# Mutating a minibinder against 6-carboxy-5,6,7,8-tetrahydropterin synthase

Target, bacterial 6-carboxy-5,6,7,8-tetrahydropterin synthase: MFKLMIETSFASAHQLRGYKGKCENIHGHNWKVKVCVVAHELNDIGIAIDFHDLKRHTNEVINQLDHKNVNEIYPFTEINPSSENIAKWIYEMLKERLIDYSNISLYSVTVWESSTASATYQKE

Starting minibinder: SPLPSVPELLEQFLRTFSRDDRELGLSDGPDGGLTAAEEQRHRRSFLPILQRWHAQEAAARRRAAAQ

The two are predicted to dock like this:
Amino acid sequence: MFKLMIETSFASAHQLRGYKGKCENIHGHNWKVKVCVVAHELNDIGIAIDFHDLKRHTNEVINQLDHKNVNEIYPFTEINPSSENIAKWIYEMLKERLIDYSNISLYSVTVWESSTASATYQKE
Amino acid sequence: SPLPSVPELLEQFLRTFSRDDRELGLSDGPDGGLTAAEEQRHRRSFLPILQRWHAQEAAARRRAAAQ
């Protein structure tokens, strides 16, 4: 099987409701996003998916959060936009965009809020 | 703790981007911070967001104080 990875990023504001600490007010991150897909077969030209296409699909998801207050964007109007919840949201939105690529599966989404802290969502 | 003014909030907010972004490859700015172009874009993009948040937070604090 093949494992493919791309990296991209977005910048946003967010606030964790109910959090008391240094960053209890609205604050910003440049979020690094790593997306991994797996493929058991290659297509007619010998690739699993064009990396440009995988990055484009990922950017179409994360651009919904880019340069925004994430707390104003459903479902983050209802749940805290933690790194965990953002990673899960990106995963679920991207999985739907990749549904037509029958030869690949979305493996994981990792979101880095800083150089030393990340959250990964993956099935199983 | 007192609510910062919008200018103070903007400067505090911009500093939250800078500390580790270079190591992730997200910024080419000096000292691992925002480049001048990134900083200007962030000021433009996030100022209205911070103004709205500040107004909402100030109103919420006034309601709490009135109760």

None of these binders was made or assayed, so all structures and binding effects are predictions.

## F17M and D20G

The starting design served as the first template. In its first helix, F17 lay against target A11, G28, H29 and N30, while D20 grazed target S114. The mutant ranked about level, and the template stayed. M17 lost A11 but kept the other partners and formed a backbone hydrogen bond to N30; G20 made no lasting contact. Flexible methionine apparently covered enough of the ring's site.

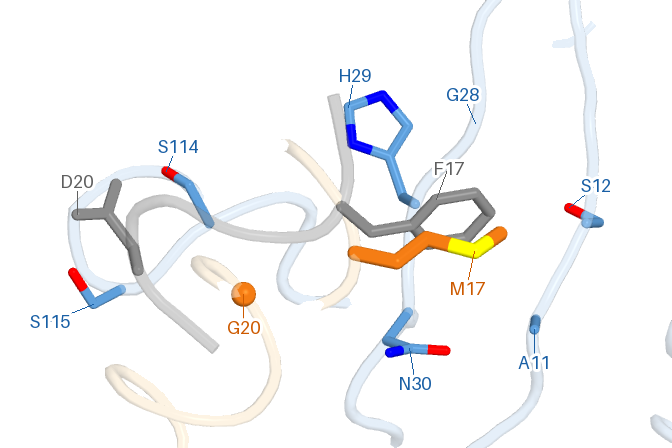
F17M and D20G near target A11, G28–N30 and S114, with old side chains gray, new ones orange and target residues blue. Throughout, dashed lines are the polar contacts of just the one model drawn; the text counts only contacts that most of the models share.

## L24T and W53I

L24, in the first helix, rested on target K32, S114 and S115. W53, in the second, covered target Q15, N25 and I26 and hydrogen-bonded to Q15. The modelled interaction got weaker. T24 lost its hold, I53 touched only target C23 and I26, and the binder shifted. Both replacements were smaller, and isoleucine cannot donate the indole's hydrogen bond, so either could have contributed.

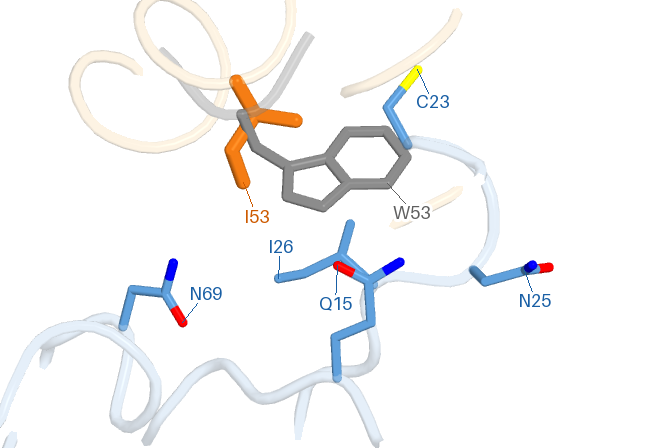
W53I with target Q15, C23, N25 and I26.

## F17V and D21E

F17 spanned target A11 and G28–N30, and D21, a helical turn away, hydrogen-bonded to N30. Predicted binding was essentially unchanged, and neither mutation was kept. V17 reached only H29 and N30, while E21 preserved the hydrogen bond. The full aromatic ring seemed dispensable in this combination.

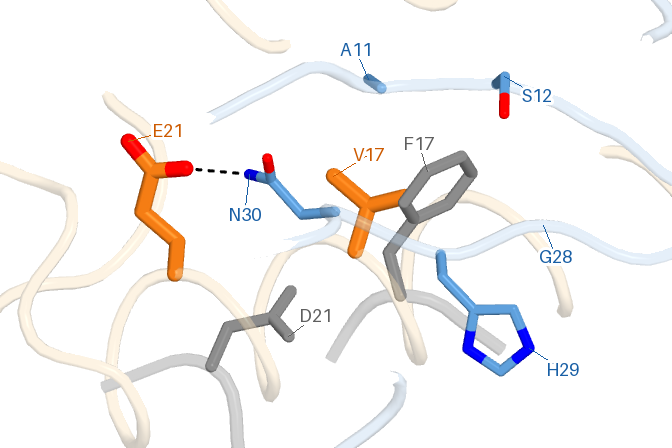
F17V and D21E beside target A11 and G28–N30.

## F17S and L26W

Both original residues touched target N30, with F17 also covering A11, G28 and H29, and loop residue L26 contacting S9 and K32. This mutant was expected to be a weaker binder. S17 offered only a backbone hydrogen bond to N30, and W26 traded N30 for target T8. Lost nonpolar cover around N30 was a plausible cause, though neither mutation was isolated.

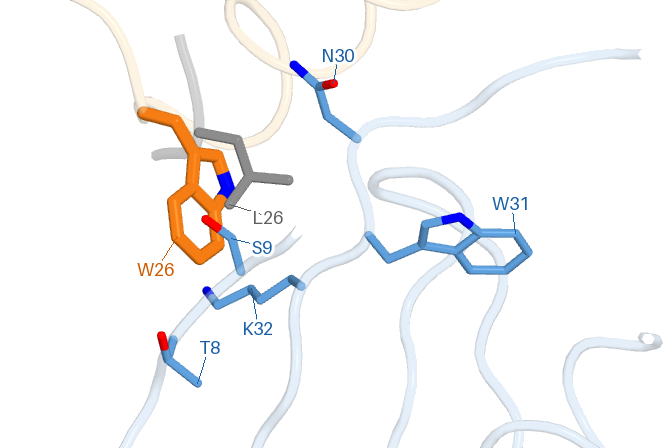
L26W with target T8, S9, N30 and K32.

## F17I, E23Q and L34G

F17 occupied the target patch from A11 to N30, nearby E23 hydrogen-bonded to target S115, and loop residue L34 had no stable partner. The ranking hardly moved, leaving the template in place. I17 contacted H29 and N30, as valine had, and G34 stayed off the target. Q23 retained the S115 bond, which suggested that it did not require a charge.

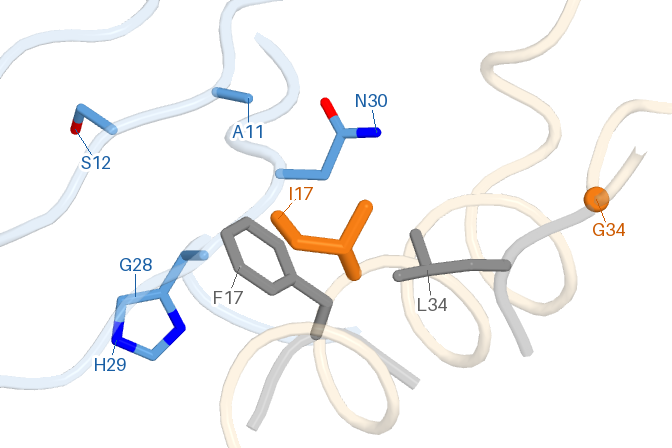
F17I and L34G, shown with target A11 and G28–N30.

## R41K and R44E

In the second helix, R41 leaned on target H67, whereas R44 made no persistent contact. By the model, the mutant was more likely to bind, and it became the template. K41 still met H67 and E44 remained free of the target, so contacts did not explain the gain. Reduced positive charge on this arginine-rich helix may have helped.

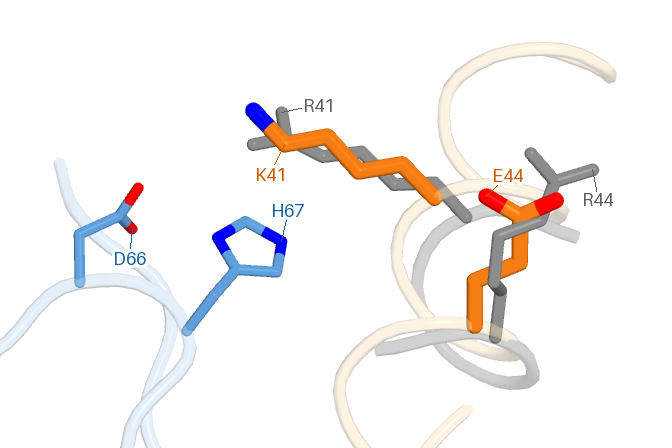
R41K and R44E near target D66 and H67.

## H42D

The binder's H42, next to K41, both rested against target H67 and hydrogen-bonded to it. The modelled interaction got stronger, and D42 joined K41 and E44 in the template. Aspartate kept the hydrogen bond without the ring's broader contact, while binder L50 slipped off target I26. A carboxylate is a good acceptor for a histidine NH, which probably made it the better partner.

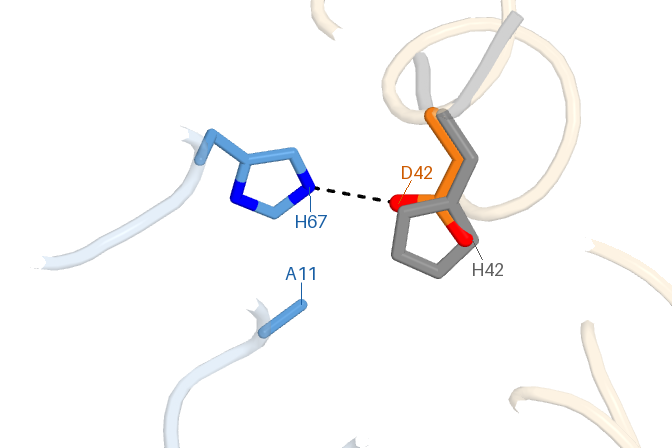
H42D with target A11 and H67.

## F46V

From the second helix, F46 reached target A11, S12, A13 and H67. The mutant ranked far worse. V46 held none of these partners, and binder L24 also lost a contact with target W112. Valine was presumably too short to bridge the target strand and the H67 loop, marking F46 as an anchor.

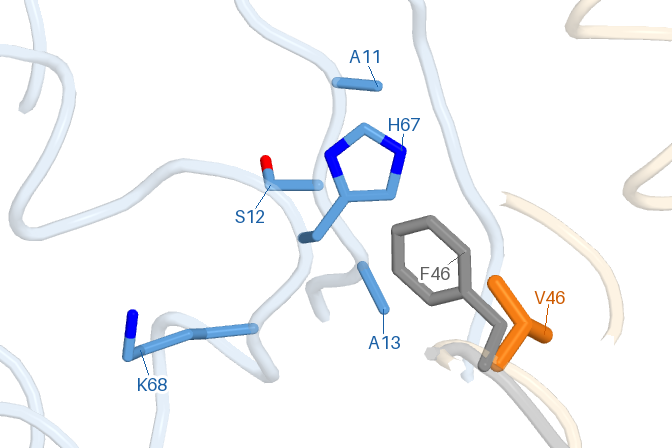
F46V facing target A11–A13, H67 and K68.

## F13V, L24F and D42H

In the template's first helix, F13 touched target A13, I26, H27 and G28, and L24 touched target K32, W112, S114 and S115. D42 hydrogen-bonded to target H67. A much weaker binder was predicted. V13 retained only H27, F24 kept leucine's partners, and H42 again lay against H67 with its hydrogen bond intact. Undoing the favorable H42D likely cost something, and the short valine may have added to the loss.

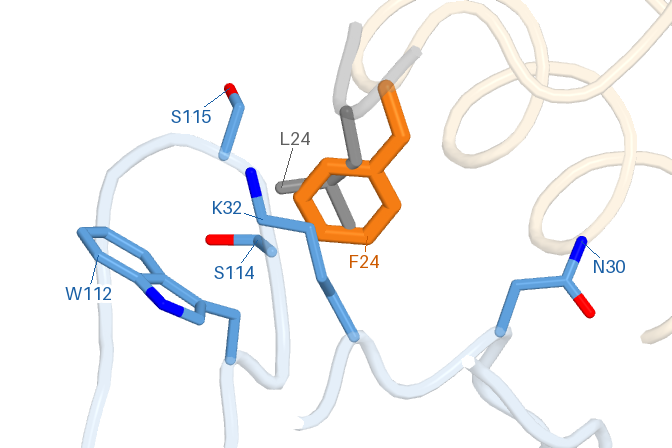
L24F among target K32, W112, S114 and S115.

## F13M

This mutation replaced only F13, the ring that met target A13 and I26–G28. The model found binding about equally likely, and the template was retained. M13 kept H27 and G28, while binder F17 gained target A11 and binder L50 regained I26. Those contacts may have offset methionine's smaller footprint.

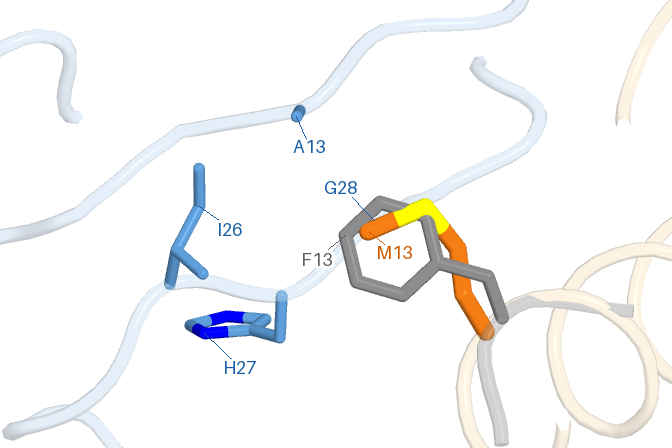
F13M next to target A13 and I26–G28.

## F17L

In this template, F17 covered target G28, H29 and N30, with a backbone hydrogen bond to N30. Leucine made the design less likely to bind, by the model. L17 kept the bond but lost G28, and binder F13 lost target I26. Valine and isoleucine had also given up G28 without penalty, albeit with other mutations on an earlier template, so the contacts did not fully explain this decline.

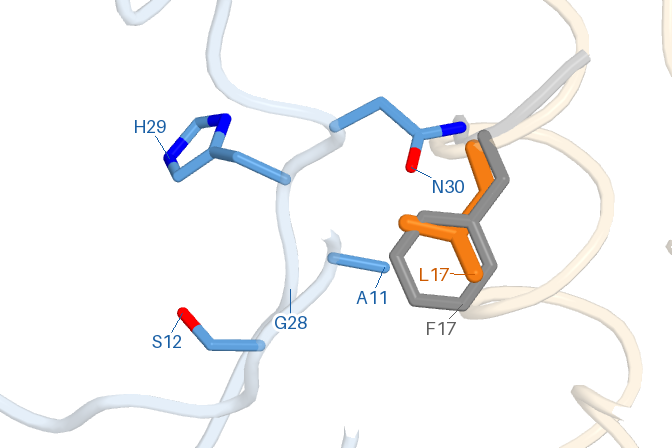
F17L against target A11, S12 and G28–N30.

## F17Y, S45T and F46L

F17 sat on target G28–N30, S45 in the second helix touched target H67, and F46 linked H67 with target A11–A13. The modelled interaction became much weaker. Y17 added A11 and a hydrogen bond to the S12 backbone, and T45 kept H67, but L46 had no lasting contact. Given the F46V result, losing that ring was the likeliest cause, and it may have masked any benefit from tyrosine.

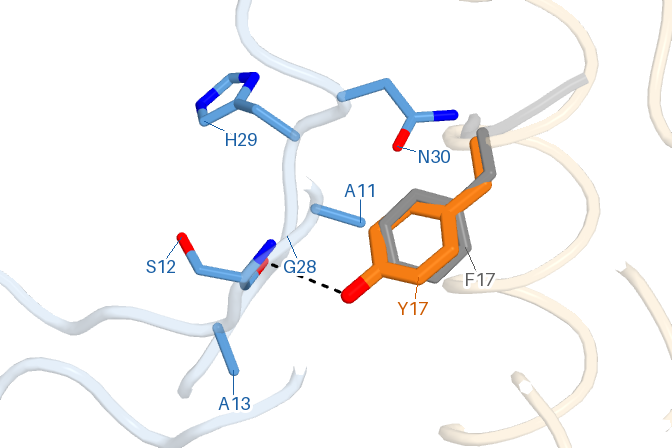
F17Y with target A11–A13 and G28–N30.

## F17L, L24E and I49L

The template's F17 contacted target G28–N30, L24 lay on target K32, W112, S114 and S115, and I49 in the second helix met target K68 and N69. The combination ranked far worse. L17 touched G28 and H29 and kept the backbone bond to N30, L49 preserved isoleucine's partners, and E24 merely brushed S115. F17L had already been unfavorable alone, and a carboxylate in place of nonpolar L24 probably deepened the loss.

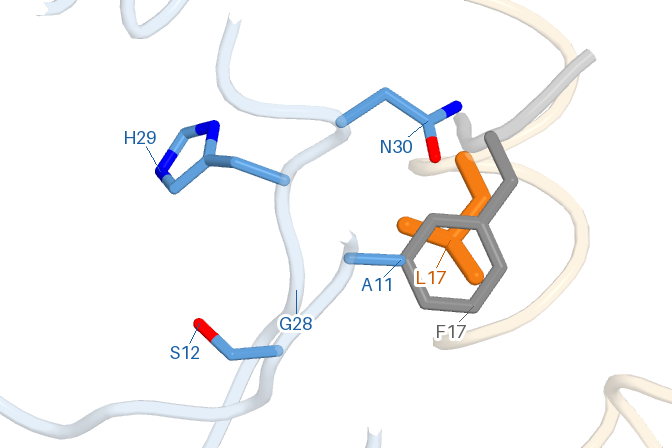
F17L near target A11, S12 and G28–N30.

## F13M, D21A and L24M

All these mutations fell in the first helix. F13 had touched target A13 and I26–G28, D21 had hydrogen-bonded to target N30, and L24 had contacted target K32, W112, S114 and S115. The mutant was expected to be a stronger binder and became the template, carrying K41, D42 and E44 forward. M13 held H27 and G28, A21 only skimmed N30, and M24 kept leucine's partners. Since F13M alone had been neutral, the gain probably involved the other mutations. Alanine favors helices and avoids burying a charge, while methionine can adapt to an uneven surface.

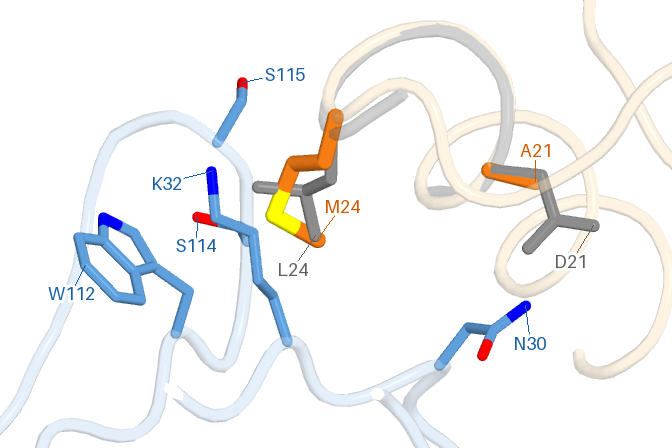
L24M and D21A with target N30, K32, W112, S114 and S115.

## A21Y, K41Y and S45T

A21 had only a glancing contact with target N30, while K41 and S45 both met target H67. This design was less likely to bind, according to the model. Y21 settled on N30, Y41 and T45 kept H67, and binder M24 lost target W112. The bulkier residues may have disturbed the fit, but the contacts identified no single cause.

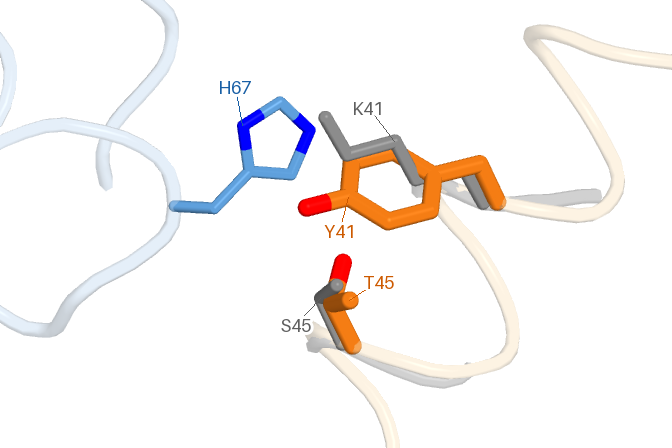
K41Y and S45T beside target H67.

## L9Y, F17N and L26F

L9, early in the first helix, grazed target I26. F17 covered target A11 and G28–N30, and L26 lay across target S9, N30 and K32. Predicted binding weakened sharply. Y9 hydrogen-bonded to target N25 and F26 kept leucine's partners, but N17 retreated to N30 alone, forming hydrogen bonds there. Binder W53 also lost some contact with target Q15. As with serine at 17, polar bonds seemed a poor exchange for nonpolar coverage, although the other mutations could have contributed.

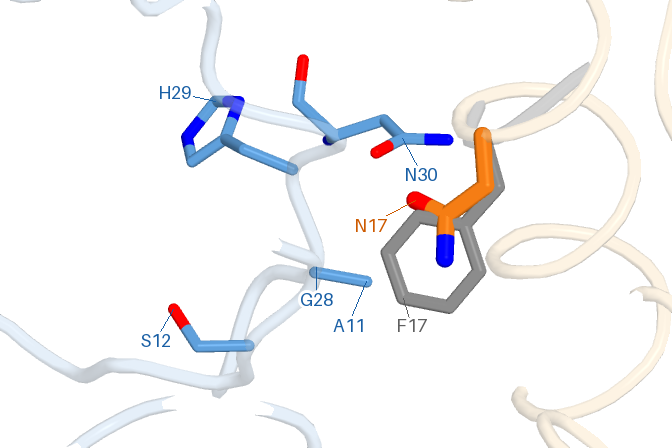
F17N with target A11, S12 and G28–N30.

## L26F and F46L

L26 touched target S9, N30 and K32, and F46 touched target S12, A13 and H67. The mutant was expected to be a far weaker binder. F26 kept the same partners, whereas L46 again failed to engage the target. The missing ring at 46 was the simplest explanation, though a cost from F26 could not be excluded.

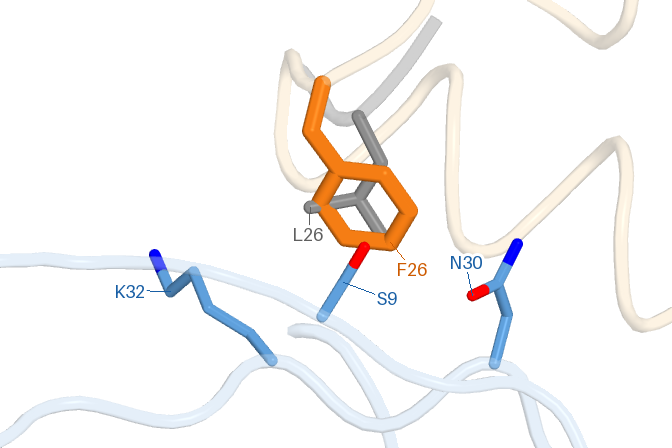
L26F over target S9, N30 and K32.

## The final design and the target's preferences

The best design carried F13M, D21A, L24M, R41K, H42D and R44E. It ranked far better than the start, and its interface was predicted with confidence.

Final minibinder: SPLPSVPELLEQMLRTFSRDAREMGLSDGPDGGLTAAEEQKDRESFLPILQRWHAQEAAARRRAAAQ

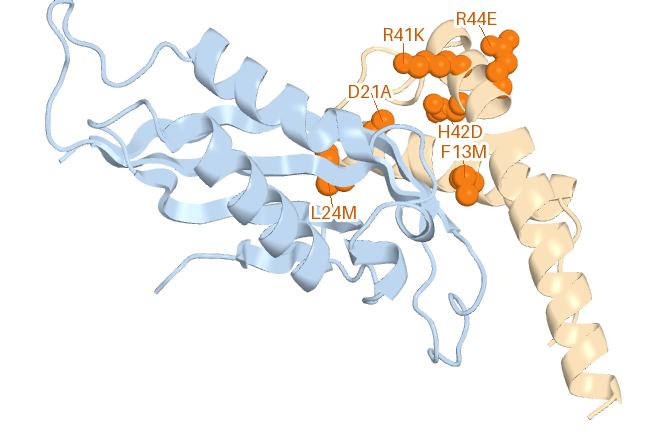
The final complex, with the target pale blue, the binder pale orange and side chains that differ from the start as orange spheres.

On the binder's second helix, the predictions favored phenylalanine at 46, bridging target S12, A13 and H67; every mutant with valine or leucine there fared far worse. They preferred aspartate to histidine at 42 as the partner for H67, and supported K41 and E44 as a pair. I49 on target K68 and N69, the R52 salt bridge to target E72, and W53 on target Q15, N25 and I26 completed this face, though none was varied alone.

On the first helix and following loop, the predictions favored nonpolar coverage: methionine or phenylalanine at 13 against target H27 and G28, phenylalanine at 17 over target G28–N30, and methionine or leucine at 24 against target K32, W112, S114 and S115. Alanine served at 21 despite giving up a hydrogen bond, and leucine remained the choice at 26. Leucine at 17 was disfavored on its own. Valine at 13, serine or asparagine at 17, threonine or glutamate at 24, and aromatics at 26 appeared only in poorer mutants, always alongside other mutations, which made them tentative choices to avoid.